Engineer: The target is a FAS1 domain-containing protein from Methanocella: MGDVLRPLNEMTASEVLGEEGMFTNFIRALELSGVGDMLEKKGPYTIFAPTDEVFNEYTMGGLAGSAKLEDLLWHFIVPGKYTYEDLHRLHLLKTVGGYLLRIEAHDGIRVNGADIAKPDIPYNKGVIHEITKAEGP

The starting nanobody, numbered sequentially along its chain, is: QVQLVESGGGLVQAGGSLRLSCAASGSISDVFLMGWYRQAPGKQRELVAAIFNNDETNYADSVKGRFTLSRDNAKNTVYLQMNSLKPEDTAVYYCNVIGKSKYWGQGTQVTVSS

A model of the two together, with the target as the first chain:
Amino acid sequence: MGDVLRPLNEMTASEVLGEEGMFTNFIRALELSGVGDMLEKKGPYTIFAPTDEVFNEYTMGGLAGSAKLEDLLWHFIVPGKYTYEDLHRLHLLKTVGGYLLRIEAHDGIRVNGADIAKPDIPYNKGVIHEITKAEGP
Amino acid sequence: QVQLVESGGGLVQAGGSLRLSCAASGSISDVFLMGWYRQAPGKQRELVAAIFNNDETNYADSVKGRFTLSRDNAKNTVYLQMNSLKPEDTAVYYCNVIGKSKYWGQGTQVTVSS
Repeated sequence: MGDVLRPLNEMTASEVLGEEGMFTNFIRALELSGVGDMLEKKGPYTIFAPTDEVFNEYTMGGLAGSAKLEDLLWHFIVPGKYTYEDLHRLHLLKTVGGYLLRIEAHDGIRVNGADIAKPDIPYNKGVIHEITKAEGP
Repeated sequence: QVQLVESGGGLVQAGGSLRLSCAASGSISDVFLMGWYRQAPGKQRELVAAIFNNDETNYADSVKGRFTLSRDNAKNTVYLQMNSLKPEDTAVYYCNVIGKSKYWGQGTQVTVSS
């Protein structure tokens, strides 16, 4: 009776990502910072969702500064809906916080050096691209 | 709001051990990351070790295998066990907590004599 699967486009980003187990720190950070709630109030957004490995390394690099957890998260979130196909035509995207993401589109797409592993995942306010640690130089 | 109390620093001979502790008051469930930084004279503050709320740990390369970070959730306390200490480990060690806000301890001096 209660086992009806919800379409991804009716789910929050945290709900969509929670099914995979690789985004536990990103999801927790969205909750603690309040950014997750802010994402539900406005949109559309493109979320570059980092695996725990990518997110932990990014967070460690940001610890020396005085950034709040919220500020770190806005580095992964872009206003507007950008598909994988759209990203092939871009070199830069500006995040919600005004930070620049460098897009490198050759055999695949890298965003600030992280590989897009699973693109074009819908959620209720836009699109998610899962990013993972790039292999090698 | 989180308040941090550091302890356990001191003077030790090379090859010795120390255990630093950092007790956090306030809601531990609002904490994303706890860790330790250190600053040696004339050098920049550097990360030593961090533990995330899912118990994943990360260490600076210079301390891997020698330092162990652990957490006691019942006491809202993290510990840095420092073994095989070297004179190069001499620094002021600061506890750091990141949740909704970022908090620093006042620092505890560790001095390793040769």

Analyst: Every structure and binding outcome here is computed, and none is measured.

Engineer: Assess whether glycine in place of the binder's Asp30, in CDR1, damages predicted binding.

Analyst: It does; predicted binding suffers. Asp30 only grazes the target's Arg28 and Leu32, but with glycine no reliable pose emerges. Losing a negative charge near that arginine may matter.

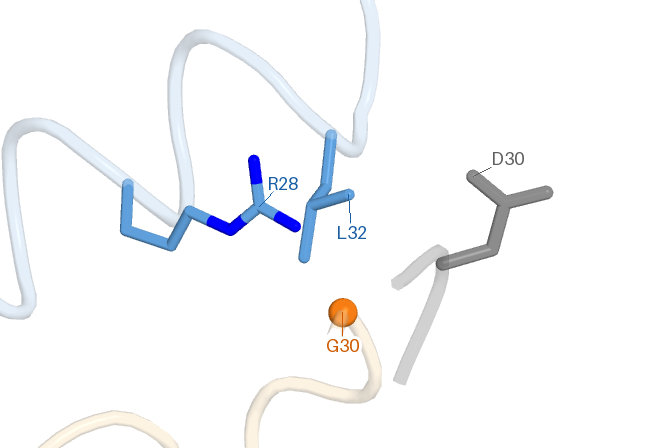
Glycine in place of Asp30, overlaid on the earlier pose near target Arg28 and Leu32, with old side chains gray, new ones orange and target residues blue. Only one of the repeated predictions is pictured each time, with dashes for its possible hydrogen bonds; only those that persist from model to model count as bonds in the text.

Engineer: Is lysine in place of Leu33, also in CDR1, deleterious?

Analyst: Yes, it is predicted to be. Leu33 has no consistent target contact, yet lysine leaves the pose uncertain. The contacts don't explain this.

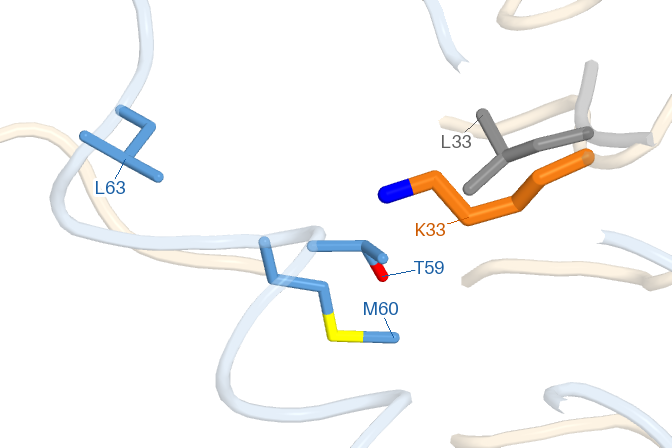
Lysine in place of Leu33, with target Thr59, Met60 and Leu63.

Engineer: Is the candidate with tryptophan in place of Ile98, in CDR3, predicted to bind more strongly?

Analyst: Yes, it is, and it becomes the working design. Isoleucine rests on the target's Leu63, whereas the broad tryptophan ring reaches Thr59, Lys68, Leu69 and Leu72, probably burying more greasy surface. The binder's Lys100 and Lys102 also gain backbone hydrogen bonds with target Leu69 and Ala67, respectively, though Lys102 loses its bond to Gly65.

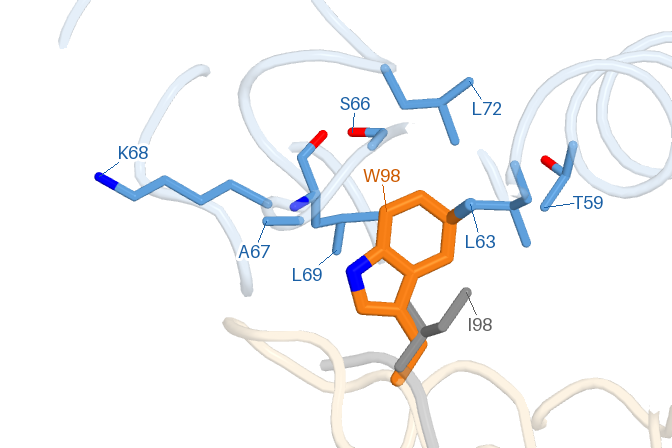
Tryptophan in place of Ile98, with target residues including Thr59, Lys68, Leu69 and Leu72.

Engineer: Does tyrosine in place of Phe32, in CDR1, make the binder stick better in the model?

Analyst: No, it makes modelled binding worse. Phenylalanine sits against the target's Asn25, Ala29, Phe55 and Leu69. Tyrosine keeps these and adds Leu32 and Thr59, but its hydroxyl may be costly to bury in this largely nonpolar pocket.

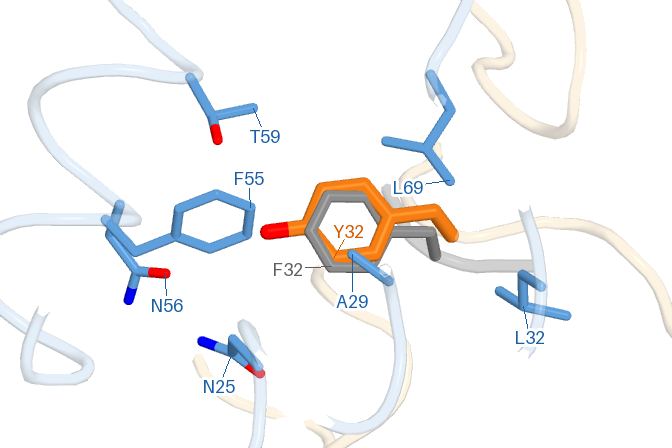
Tyrosine in place of Phe32, with target residues including Ala29, Phe55 and Leu69.

Engineer: Would alanine in place of Leu33 be expected to mature affinity?

Analyst: No, it erodes predicted affinity. In the working design Leu33 now leans on the target's Met60, a contact alanine loses. The binder's Asn54 gains target Thr24, while Lys102 loses a hydrogen bond to Ser66. Given the lysine result, position 33 seems to need nonpolar bulk.

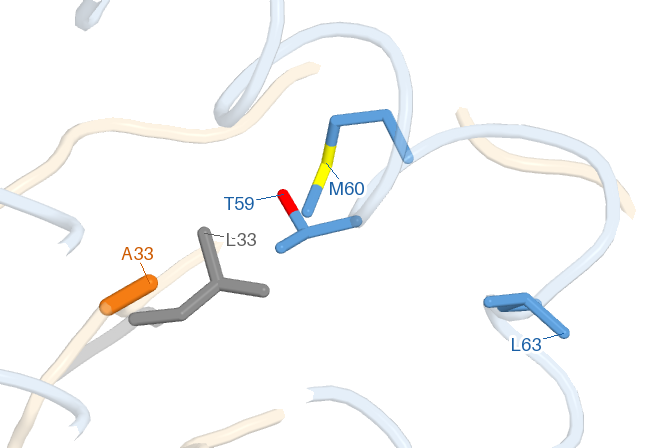
Alanine in place of Leu33, with target Thr59, Met60 and Leu63.

Engineer: Assess whether aspartate in place of Lys102, in CDR3, damages modelled binding.

Analyst: It does; modelled binding suffers. Lysine hydrogen-bonds to the backbone of the target's loop at Leu63, Ser66 and Ala67, while aspartate merely touches Gly65. New bonds form elsewhere, but the binder's Lys100 loses its link to target Leu69. A short acid probably cannot replace a long hydrogen-bond donor here.

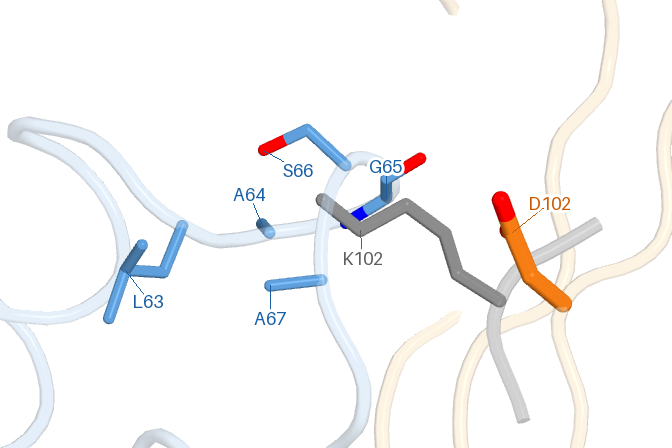
Aspartate in place of Lys102, with target Leu63 through Ala67.

Engineer: Are glutamine in place of Asn53, in CDR2, and glutamine in place of Gly99, in CDR3, deleterious together?

Analyst: No, the pair is predicted to be neutral, and the working design stands. Gln53 lies against the target's Arg28 as asparagine does, and position 99 still just brushes Leu69. The binder's Leu33 picks up target Leu63 without evident benefit.

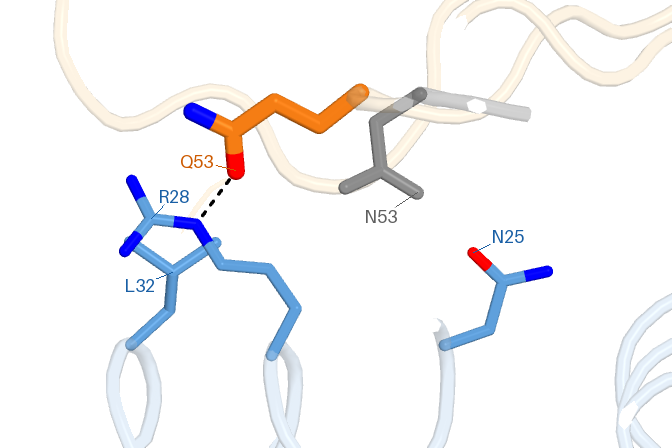
Glutamine in place of Asn53, with target Asn25, Arg28 and Leu32.

Engineer: Is the candidate with lysine in place of Phe32 predicted to bind more strongly?

Analyst: No, it is predicted to bind far more weakly. The ring's fit against the target's Asn25, Ala29, Phe55 and Leu69 gives way to no dependable pose. This pocket apparently tolerates a charge even less than a hydroxyl.

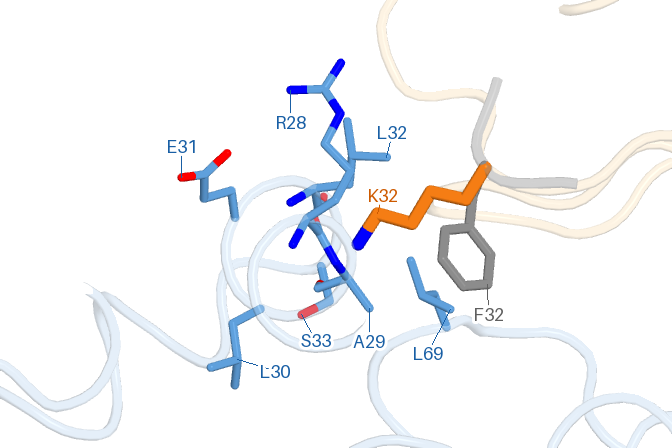
Lysine in place of Phe32, overlaid on the earlier pose, with target residues including Ala29, Leu32 and Leu69.

Engineer: Do arginine in place of Asn54, in CDR2, and tyrosine in place of Ser101, in CDR3, make the modelled binder stick better?

Analyst: No, predicted binding stays roughly where it was, so neither is kept. Asn54 skims the target's Asn25 and Asp52, while arginine finds no lasting partner. Tyr101 trades serine's faint touch on target Ala67 for packing against Lys68. Gains and losses may cancel.

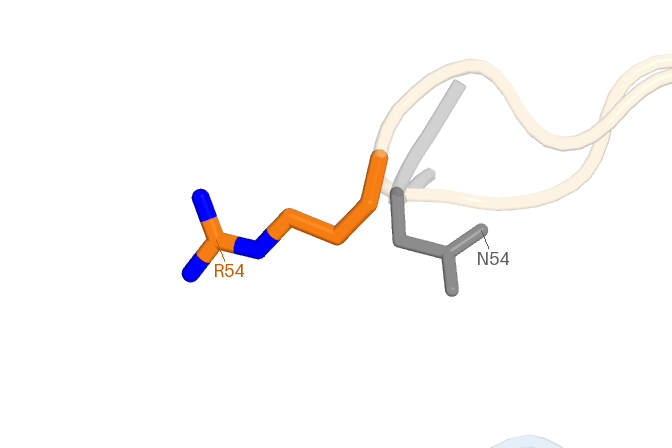
Arginine in place of Asn54, with the old binder overlaid on the new pose and no target residue close enough to draw.

Engineer: Would tyrosine in place of Phe32 with leucine in place of Asn54 count as affinity-maturing in the predictions?

Analyst: No, the pair erodes predicted affinity. The pose becomes unreliable, so neither position's contacts can be read. Tyrosine already hurts alone, and leucine evidently fails to rescue it.

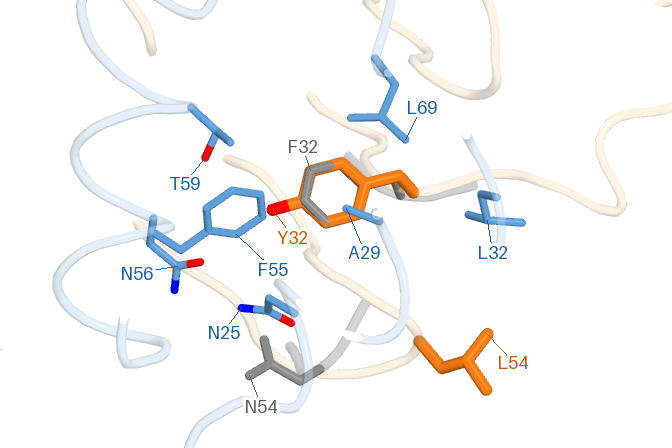
Tyrosine in place of Phe32 and leucine in place of Asn54, with target residues including Asn25, Phe55 and Leu69.

Engineer: Assess whether tyrosine in place of Asp30 damages predicted binding.

Analyst: It does; predicted binding suffers. In the working design, Asp30 forms a salt bridge with the target's Arg28 and touches Leu32. Tyrosine keeps only the Leu32 contact. Like glycine, it lacks the negative charge, which plausibly explains both results.

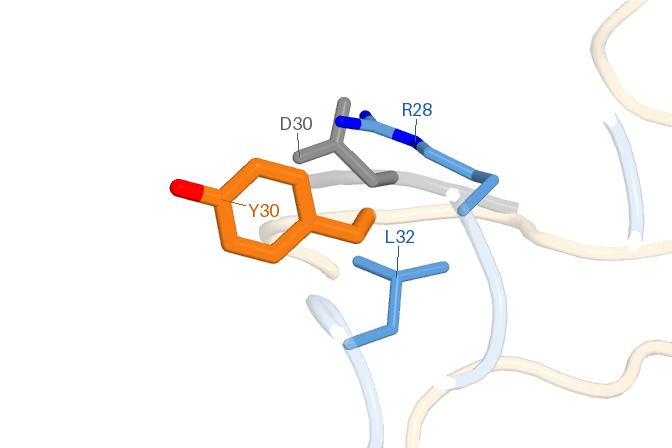
Tyrosine in place of Asp30, with target Arg28 and Leu32.

Engineer: Is leucine in place of Gly99 deleterious?

Analyst: No, it is neutral in the model, and glycine stays. Either residue scarcely reaches the target's Leu69, so the extra bulk seems to have little to grip. Elsewhere, the binder's Phe32 gains target Thr59 and Leu72, while Asp30 loses target Leu32.

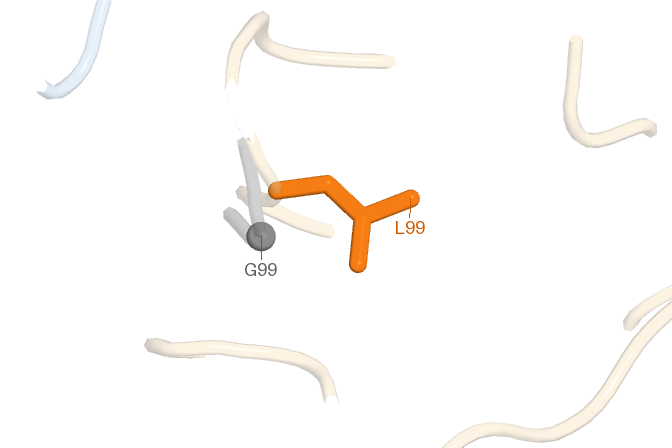
Leucine in place of Gly99, with no target residue close enough to draw.

Engineer: Is the candidate with phenylalanine in place of Trp98 predicted to bind more strongly?

Analyst: No, it is predicted to bind far more weakly. Tryptophan spans the target's Thr59, Lys68, Leu69 and Leu72, whereas phenylalanine yields no trustworthy pose. Since isoleucine also trails tryptophan, the larger double ring probably matters beyond simple greasiness.

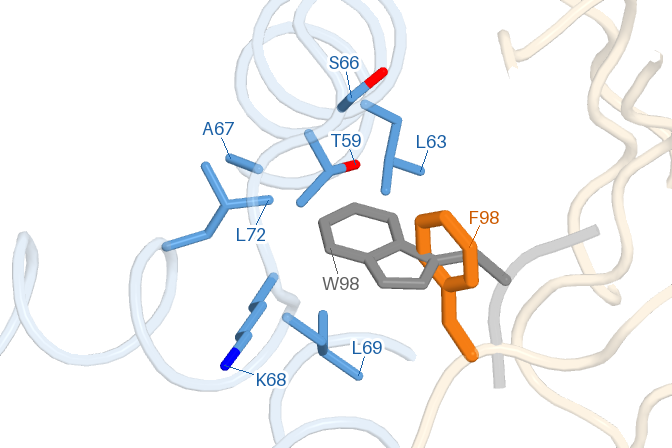
Phenylalanine in place of Trp98, with target residues including Thr59, Lys68, Leu69 and Leu72.

Engineer: Does phenylalanine in place of Asn53 make the binder stick better in the model?

Analyst: Yes, it greatly improves predicted binding and joins the working design. Asparagine meets only the target's Arg28, while phenylalanine also covers Thr24. A flat aromatic face suits arginine, perhaps offering what asparagine and glutamine cannot. The binder's Val31 gains a backbone hydrogen bond to Arg28, and Phe32 reaches target Leu72, although Trp98 lets go of Thr59 and Leu72.

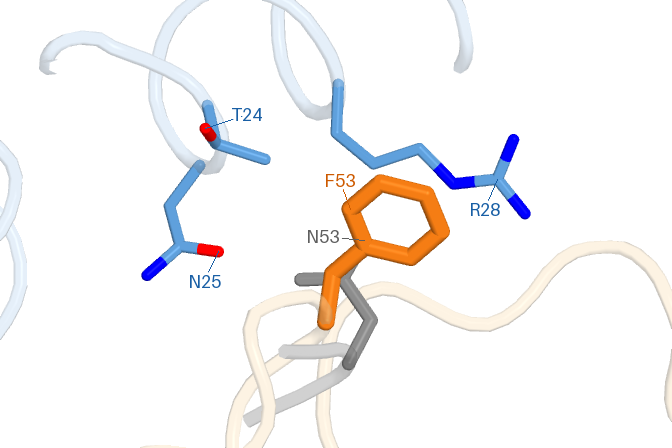
Phenylalanine in place of Asn53, with target Thr24, Asn25 and Arg28.

Engineer: Would arginine in place of Met34, in CDR1, with isoleucine in place of Thr57, in CDR2, be expected to mature affinity?

Analyst: Yes, the pair matures predicted affinity, and both carry forward. Neither position holds a steady target contact before or after, though the binder's framework Leu47 gains target Thr59. The effect may be indirect, and neither mutation can be credited alone.

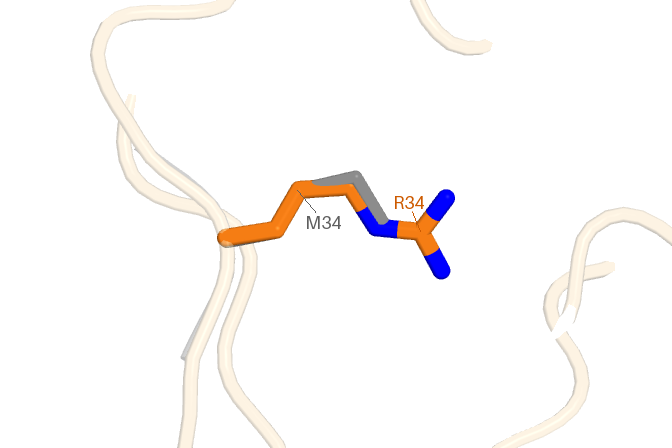
Arginine in place of Met34, with no target residue close enough to draw.

Engineer: Assess whether phenylalanine in place of the binder's Tyr59, in CDR2, damages predicted binding.

Analyst: It doesn't; predicted binding is stable, and tyrosine stays. Both rings only graze the target's Met60, so the hydroxyl seems to matter little.

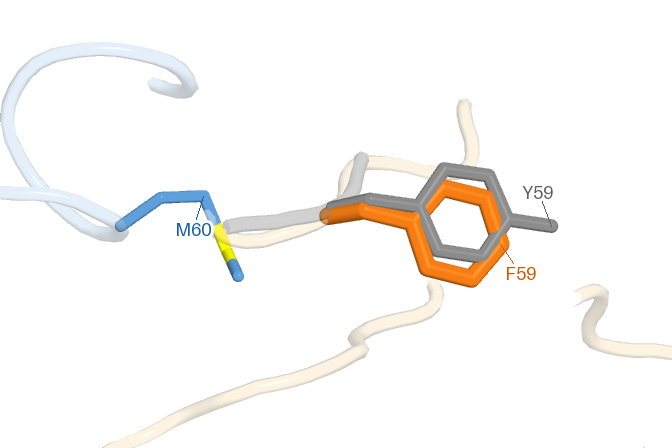
Phenylalanine in place of Tyr59, with target Met60.

Engineer: Which design is best overall?

Analyst: The working design with Arg34, Phe53, Ile57 and Trp98, which has a confidently modelled interface and is predicted to bind far better than the start: QVQLVESGGGLVQAGGSLRLSCAASGSISDVFLRGWYRQAPGKQRELVAAIFFNDEINYADSVKGRFTLSRDNAKNTVYLQMNSLKPEDTAVYYCNVWGKSKYWGQGTQVTVSS

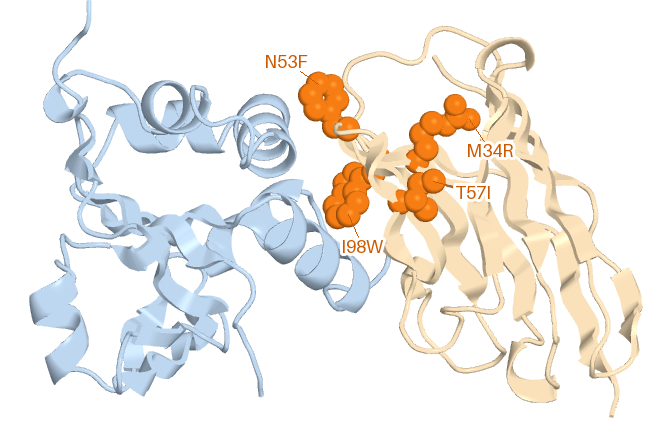
The final complex, with the target pale blue, the binder pale orange and side chains that differ from the start as orange spheres.

Engineer: What does this target want from a binder?

Analyst: The predictions favor aromatic rings against its helices: Phe32 in the pocket lined by target Ala29, Phe55, Leu69 and Leu72, Phe53 over Thr24 and Arg28, and Trp98 on Leu69. The binder's Leu47, Phe52 and Asn58 cover target Met60. Polar contacts complete the interface, with the binder's Asn54 bonding to target Asn25 and Asp52, Glu56 and Asn58 to target Asn56, and Lys102 to the loop backbone at Gly65 and Ala67.

They also favor keeping the binder's Leu33 and Asp30, though the final model shows no Asp30 salt bridge, and adding Arg34 with Ile57 as a pair. They disfavor a hydroxyl or positive charge at binder position 32, lysine or alanine at 33, smaller side chains at 98, and aspartate at 102.